Side-chain replacements in a minibinder for glycine cleavage system H protein

The target is the glycine cleavage system H protein from Ecdysozoa.

Target sequence: MDTYRVFRMMFLARLSSLSSVVLASSQRRYTKKHEWISVEDKVGIVGISEYALLGDIVYVELPEPDTELKAGDTAAAVESVKAASDVYSPVSGIVTARNTELEDKPALINKSCYEKGWIYKMTVKEPSELEELMDENAYKAFVKKEEEASH

Starting binder sequence: SDEDARLARMAEILEQIDETEALKLVELEKIAKYKDSDDKVVKNAKKQVKGYLKILKYLKEQFQILDDAQ

Here is the predicted structure of the unmutated complex.
């Protein structure tokens, strides 16, 4: 087996490993109020989980671009006929984009909360704030405890 | 007294909040009912909801100012 084939095989194995790391690094972090954030290239994508919702969303109040947010500030609001819920920013930063598709199709939050139903994007001014949020496993345990406490 | 006036104003704000929430609910019901059938009704209802949300933000801020002044 020539040197080129060995090098190519080792290089492809490293690319496969990098692909796995990239997929893992896009995991969402969660607040106790059911907001989520996913960070790519220092840009956070923010939404809410299905556990935040009491029915179909009919209206969304989106943040204005260039709004400065501190962690915990109200960034957005979602409205259904049954309830309203404020969306609190998981981290500090500046709003860079908002999901204008929600103006016409607010129910995307119900149907596709982690993909098409994202609410806004922001810079991540203080990355250490992400470490205070729950990862997927901690969030699943949190939700399970909440469900048990309600019984 | 000044305290009685403060409490009376806070109670008035709570009533205004309740009234505004009821008006907002009417418009949200229009959005839910007509979302696939009448773009004019839905567009106007969304405009009204946005207006009521601004009013509610203002009223809640005024209530908090008075509550903090005790």
């Amino acid at each position: 087996m020539d040197t080129y084939r060995v090098f190519r095989m080792m290089f492809l194995a490293r690319l496969s490993s990098l692909s796995s790391v990239v997929l893992a690094s896009s995991q969402r972090r969660y607040t106790k109020k059911h907001e989520w954030i996913s960070v790519e290239d220092k840009v956070g994508i923010v939404g809410i989980s299905e556990y935040a919702l009491l029915g179909d969303i009919v209206y969304v109040e989106l943040p204005e671009p260039d709004t400065e947010l501190k962690a915990g500030d109200t960034a957005a609001a979602v409205e259904s006929v049954k309830a309203a819920s404020d969306v609190y920013s998981p981290v500090s930063g500046i709003v860079t984009a908002r999901n204008t598709e929600l103006e016409d199709k607010p129910a995307l939050i119900n149907k596709s909360c982690y993909e098409k139903g994202w609410i806004y994007k922001m810079t991540v001014k203080e990355p250490s704030e992400l470490e205070e949020l729950m990862d997927e496993n901690a969030y699943k345990a949190f939700v399970k405890k909440e469900e048990e406490a309600s019984h | 007294s000044d305290e009685d006036a403060r409490l009376a104003r806070m109670a008035e704000i709570l009533e205004q909040i309740d009234e505004t929430e009821a008006l907002k609910l009417v418009e949200l019901e229009k959005i839910a009912k007509y979302k696939d059938s009448d773009d004019k009704v839905v567009k106007n209802a969304k405009k009204q909801v946005k207006g009521y949300l601004k009013i509610l933000k203002y009223l809640k801020e005024q209530f908090q100012i008075l509550d903090d002044a005790q």

All structures and binding outcomes described here are computed predictions, and none has been measured.

The first variant, V49L, is predicted to be unfavorable for binding. Val49, in the binder's second helix, rests against target Tyr59, and with leucine there the binder has no reliable placement on the target. Leucine is also hydrophobic but reaches farther and branches differently, which suggests that shape matters at this contact. Valine stays.

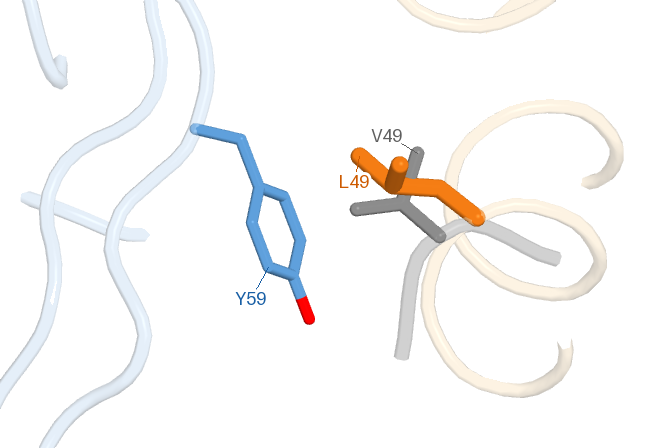
V49L beside target Tyr59, with the old side chain in gray, the new one in orange and the target in blue. Only one of the repeated predictions is pictured each time, with dashes for its possible hydrogen bonds; some don't hold up in repeat predictions, and the text doesn't count them.

For L25R, the model predicts improved binding. Leu25, in the binder's first helix, lies against target Val81, whereas arginine forms a hydrogen bond to that residue's backbone. A long hydrogen-bond donor appears to suit this target loop better than a purely nonpolar side chain. L25R is carried forward.

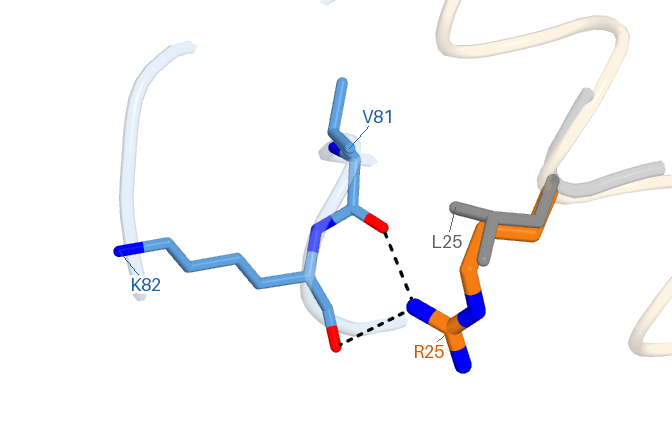
L25R with target Val81 and Lys82.

With L28V/L53Y, the binder is expected to hold the target much more tightly. Binder Leu53 touches target Tyr59 and Glu61; tyrosine keeps both contacts, extends to target Ala77 and Glu79, and hydrogen-bonds to Glu79. The smaller Val28 of the binder still meets target Glu79 but gives up target Val58. Elsewhere, binder Ile31 gains contact with target Tyr59, and binder Glu29 loses contact with target Val81. The tyrosine's broad coverage of the target strands is a plausible source of the gain, although the two replacements are not tested separately. Both are kept.

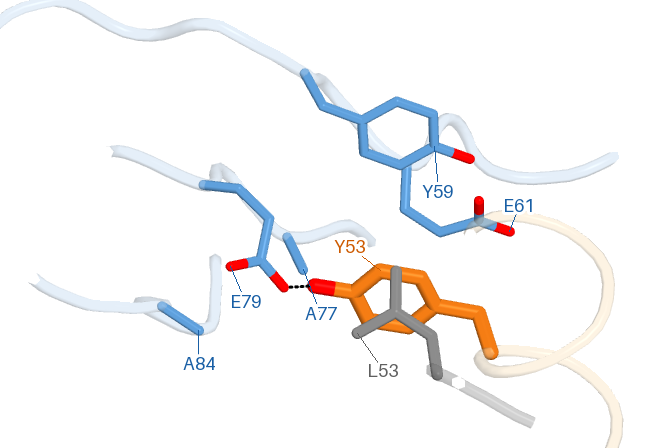
L53Y among target Tyr59, Glu61, Ala77, Glu79 and Ala84.

When K24H/V28H is introduced, the predicted complex is much weaker. In the best design so far, binder Lys24 forms a salt bridge with target Glu79, and binder Val28 sits against the same glutamate. The variant cannot be placed with confidence. Loss of the positive charge and crowding by a ring at position 28 are both possible causes, and the pair is discarded.

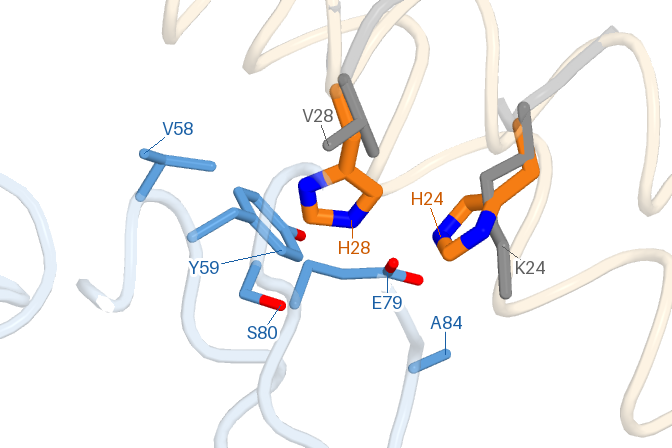
K24H/V28H laid onto the earlier design's pose, near target Val58, Tyr59 and Glu79.

K24Q/K46P yields a much looser binder in the prediction and is dropped. Glutamine cannot supply the salt bridge to target Glu79, while proline removes a binder lysine that lies along target Tyr59 and hydrogen-bonds to the backbone of target Glu103. Proline may also distort the second helix. No dependable bound arrangement emerges, and either replacement could be responsible.

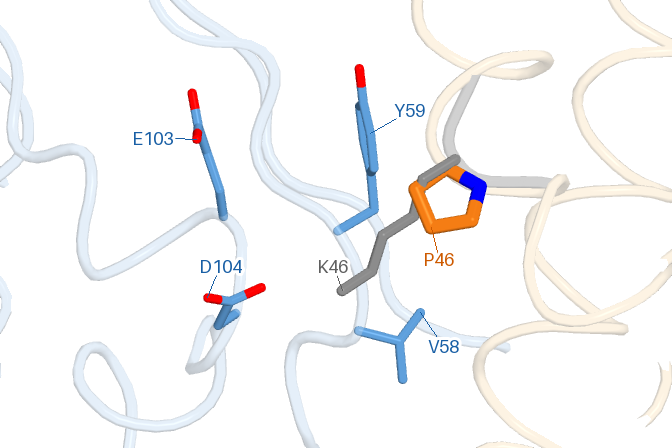
K46P superimposed on the earlier design's pose, with target Val58, Tyr59, Glu103 and Asp104.

Relative to the best design so far, R25I/Y53H makes the modelled interaction weaker. Before the change, binder Arg25 forms a salt bridge with target Glu79, hydrogen-bonds to the backbone of target Ser80 and Val81, and touches target Ala83. Isoleucine makes no lasting contact. Binder His53 retains the hydrogen bond to target Glu79 but packs only against target Glu61. A new salt bridge between binder Lys50 and target Glu61 apparently fails to make up for these losses, and neither replacement is kept.

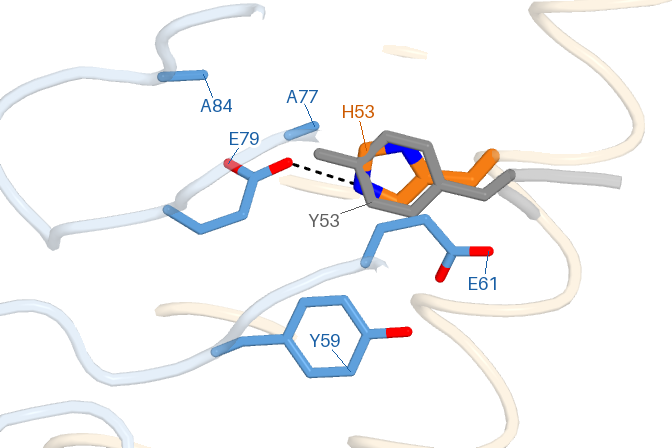
Y53H with target Tyr59, Glu61, Ala77 and Glu79.

K24H on its own is computed to be strongly unfavorable. The salt bridge from binder Lys24 to target Glu79 is lost, and the binder's position becomes uncertain. Histidine is shorter than lysine and mostly uncharged at neutral pH, so the site probably needs charge, reach or both. This replacement alone could account for the earlier result with K24H/V28H, and lysine stays.

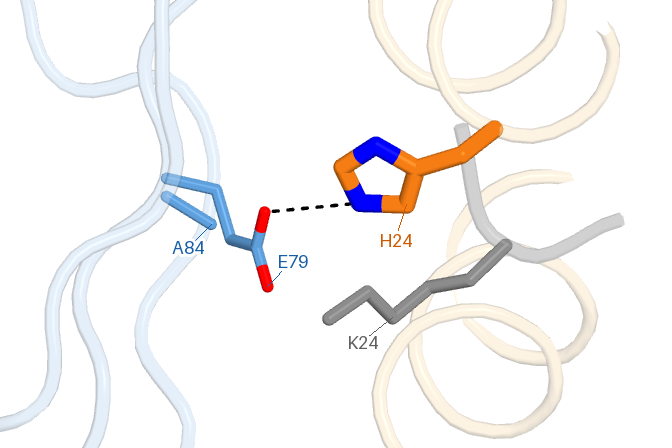
K24H beside target Glu79 and Ala84.

The prediction for D2Q/F63Y is improved binding. Neither binder position is in sustained contact with the target before or after the change, so the contacts do not explain the gain. Both replacements join the best design so far.

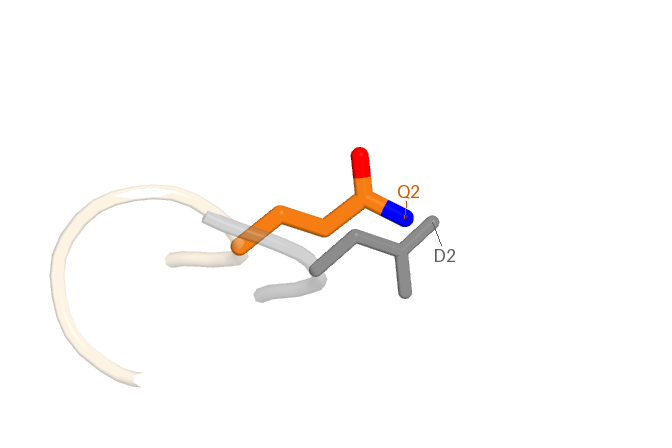
D2Q, with no target residue near enough to be drawn.

With I31F/K46F in place, the binder is expected to bind much more loosely. Binder Phe31 touches target Val58 and Tyr59, just as isoleucine does. Binder Phe46 lies against target Tyr59 and Glu103 but cannot donate the lysine's hydrogen bond to the Glu103 backbone. The missing bond or a poor fit of either ring may be the cause, and the variant is set aside. Touching the same target residues does not guarantee an equally good fit.

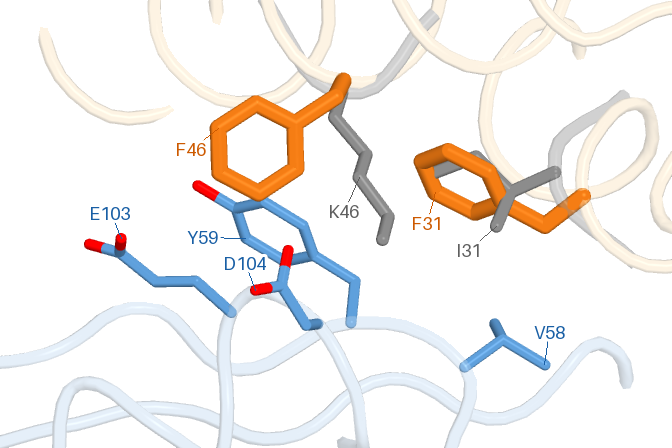
I31F/K46F with target Val58, Tyr59, Glu103 and Asp104.

When A32G/Y53W is introduced, the modelled complex is far weaker. Binder position 32 only grazes target Val58 and Val81 as either alanine or glycine, though glycine tends to destabilize helices. Binder Trp53 keeps contact with target Glu61 and Ala77 but loses target Tyr59 and Glu79, including the hydrogen bond. The larger ring thus engages less of the target, which may contribute to the decline. Neither change is retained.

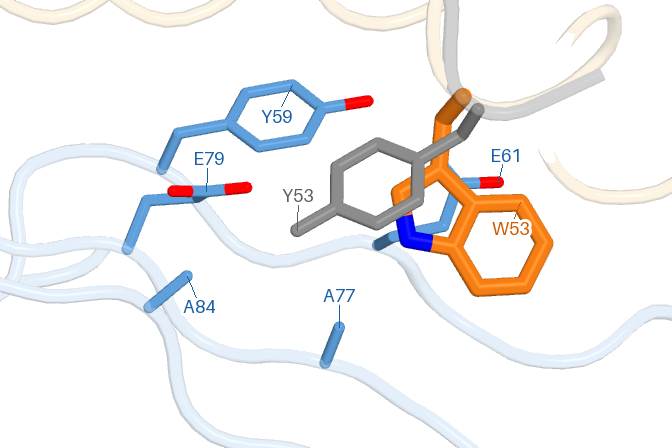
Y53W among target Tyr59, Glu61, Ala77 and Glu79.

K50E/Y53E is predicted to yield a much looser binder. Binder Lys50 lies at the fringe of target Tyr59, Glu61 and Glu64, and binder Tyr53 directly contacts target Glu61 and Glu79. The variant puts negative charges next to this acidic surface and finds no well-defined binding position. Repulsion is a likely contributor, together with loss of the tyrosine ring, and the pair is rejected.

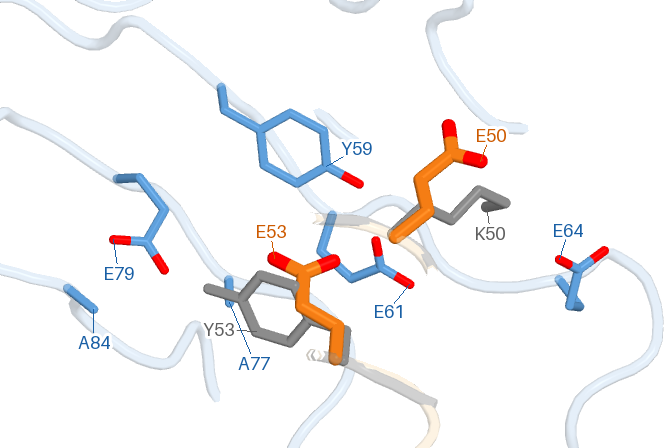
K50E/Y53E laid onto the earlier design's pose, near target Tyr59, Glu61, Glu64 and Glu79.

Compared with the best design so far, K24E/Y53F makes the computed interaction much weaker. Both polar links to target Glu79 are affected: the charge at binder position 24 is reversed, and the hydroxyl at position 53 is removed. No convincing complex results, and the variant is dropped. Since replacing Lys24 with histidine is already very damaging, this pair cannot show what the hydroxyl alone is worth.

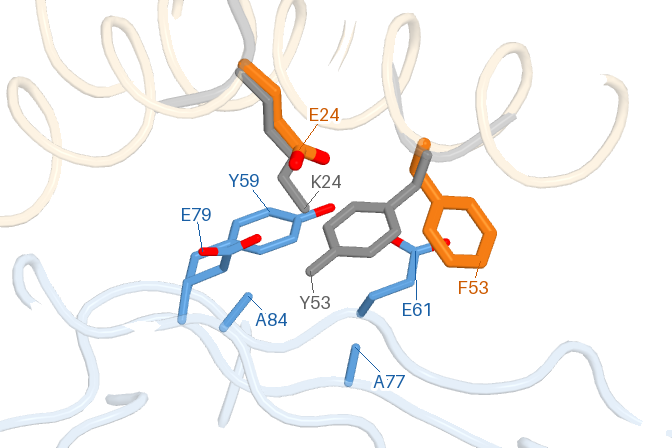
K24E/Y53F overlaid on the earlier design's pose, with target Tyr59, Glu61, Ala77 and Glu79.

The single replacement Y53N is predicted to be highly unfavorable. Asparagine forms a hydrogen bond to target Glu61 but loses the bond to target Glu79 and all of the tyrosine's packing. Here the effect belongs to binder position 53 alone, and it suggests that a small polar group cannot stand in for a ring spread across the target strands. Tyrosine stays.

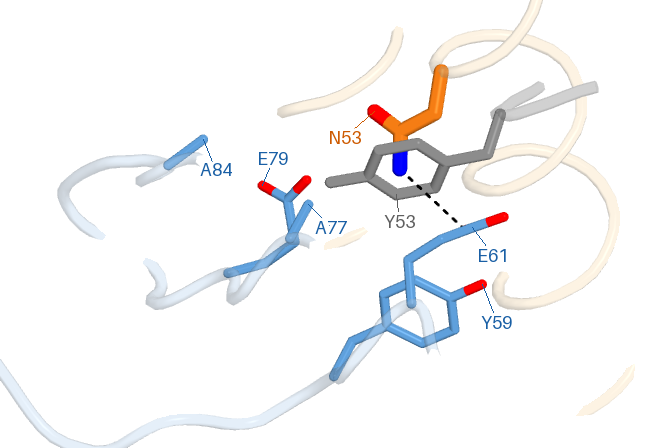
Y53N with target Tyr59, Glu61, Ala77 and Glu79.

For A32L, the model reports impaired binding. Binder Ala32 scarcely reaches target Val58 and Val81, whereas leucine packs against both. The added contact does not explain the loss, although the extra bulk might disturb how the rest of the helix sits. Alanine is retained.

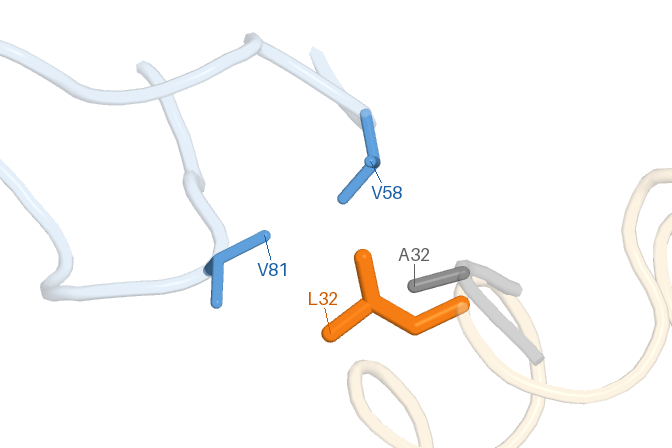
A32L beside target Val58 and Val81.

Carrying V28Y/K50N, the binder is expected to hold the target far more loosely. The compact binder Val28, next to target Glu79, becomes a large aromatic residue, and binder position 50 loses its positive charge near target Glu61 and Glu64. The bound orientation is no longer clear. Crowding, reduced attraction or both could be at work, and neither replacement goes forward.

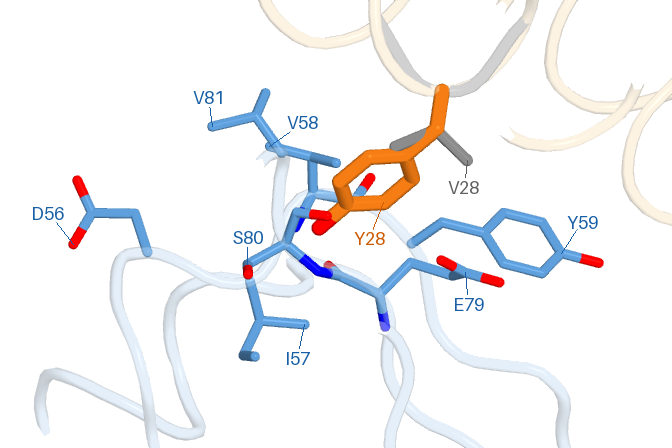
V28Y laid onto the earlier design's pose, with target residues including Val58, Tyr59, Glu79 and Val81.

When A32P is introduced, the predicted complex is much weaker. Binder Ala32 has only glancing contact with target Val58 and Val81, yet the proline variant has no reliable placement. Proline lacks the backbone amide hydrogen that a regular helix needs, so it probably disrupts the helix carrying binder Lys24, Arg25, Val28 and Ile31. Alanine again stays.

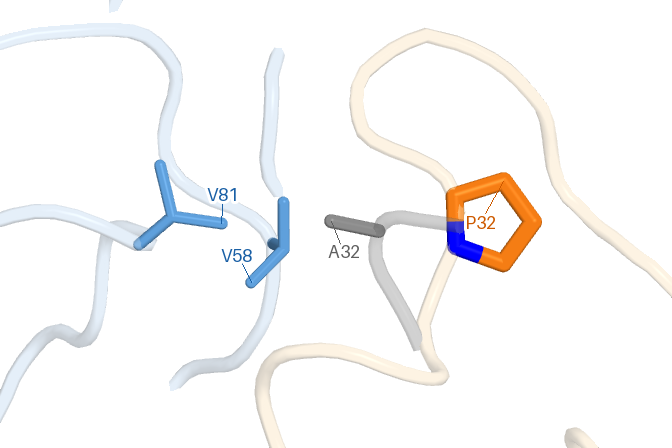
P32 of the A32P variant superimposed on the earlier design's pose, beside target Val58 and Val81.

A32L/Y53R yields a far looser binder in the model and is discarded. Binder Leu32 again meets target Val58 and Val81, while binder Arg53 trades the tyrosine's contacts for salt bridges with target Glu61, Glu79 and Asp86. The loss is greater than with A32L alone, which points to an added cost from arginine. Even on this acidic patch, complementary charge does not seem to replace the fit of tyrosine.

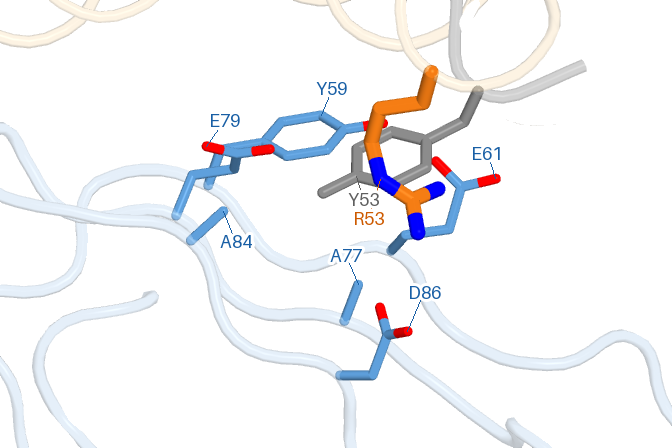
Y53R among target Tyr59, Glu61, Glu79 and Asp86.

Relative to the best design so far, I31T/K50R makes the predicted interaction much weaker. Threonine puts a smaller, polar side chain where binder Ile31 covers target Val58 and Tyr59, and arginine preserves the charge at the peripheral binder position 50. The binder cannot be positioned with any certainty. Lost hydrophobic packing is a reasonable explanation, but an effect of arginine cannot be excluded. The pair is not kept.

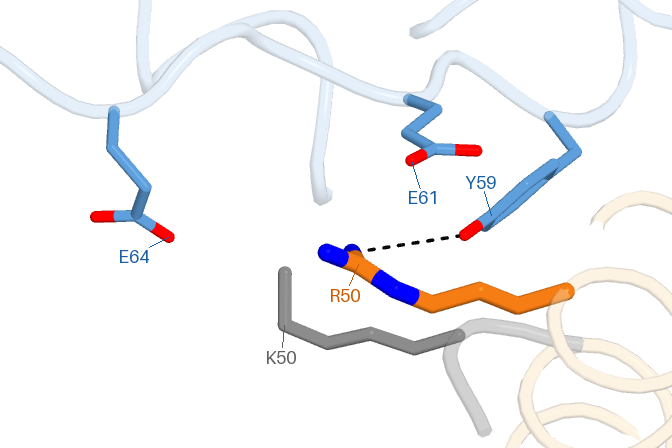
K50R with target Tyr59, Glu61 and Glu64.

I31W/K50Y is computed to be strongly unfavorable. Large rings replace binder Ile31, against target Val58 and Tyr59, and binder Lys50, near target Tyr59, Glu61 and Glu64. No trustworthy complex is obtained, perhaps because one or both rings cannot be accommodated, and the variant is rejected.

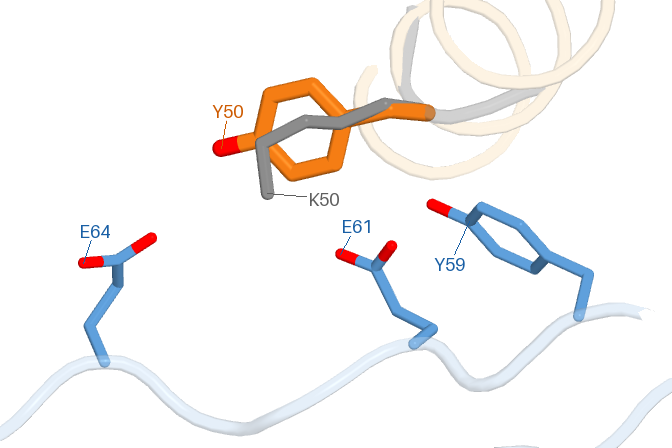
K50Y overlaid on the earlier design's pose, near target Tyr59, Glu61 and Glu64.

The best design overall is D2Q/L25R/L28V/L53Y/F63Y. It is predicted to bind far better than the starting design, and its interface is modelled with confidence.

Final binder sequence: SQEDARLARMAEILEQIDETEALKRVEVEKIAKYKDSDDKVVKNAKKQVKGYYKILKYLKEQYQILDDAQ

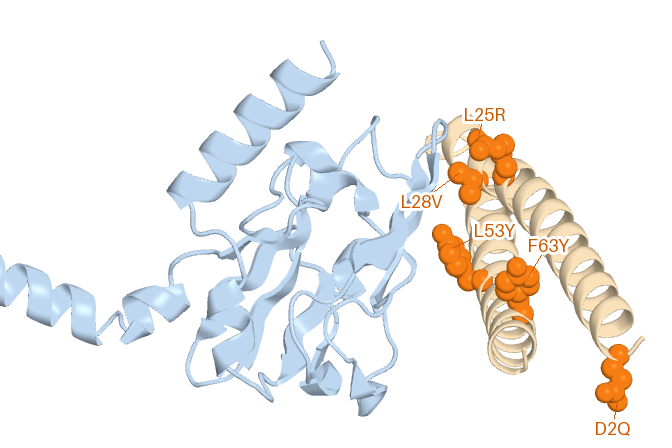
The whole final complex, with the target in pale blue, the binder in pale orange and the side chains that differ from the start as orange spheres.

The predictions favor a binder that covers the target strands around Val58, Tyr59, Glu61, Ala77 and Glu79 with closely fitting side chains and well-placed polar bonds. At binder position 53 they favor tyrosine, which combines broad packing with a hydrogen bond to target Glu79, and at position 24 lysine, which pairs with the same glutamate. Long hydrogen-bond donors reach the target backbone, with binder Arg25 meeting target Val81 and binder Lys46 meeting target Glu103. Modest aliphatic residues complete the binder's face: Val28, Ile31 and Val49, with a small alanine at position 32. The evidence for positions 28, 31 and 46 comes only from paired replacements, and binder Gln2 and Tyr63 are favored together for no reason visible at the interface.

The predictions disfavor giving up binder Lys24 or Tyr53, enlarging position 32 or 49 to leucine, and placing proline in the contacting helices. Paired replacements also argue against large rings at binder positions 28 and 31, and against acidic side chains facing the target's glutamates.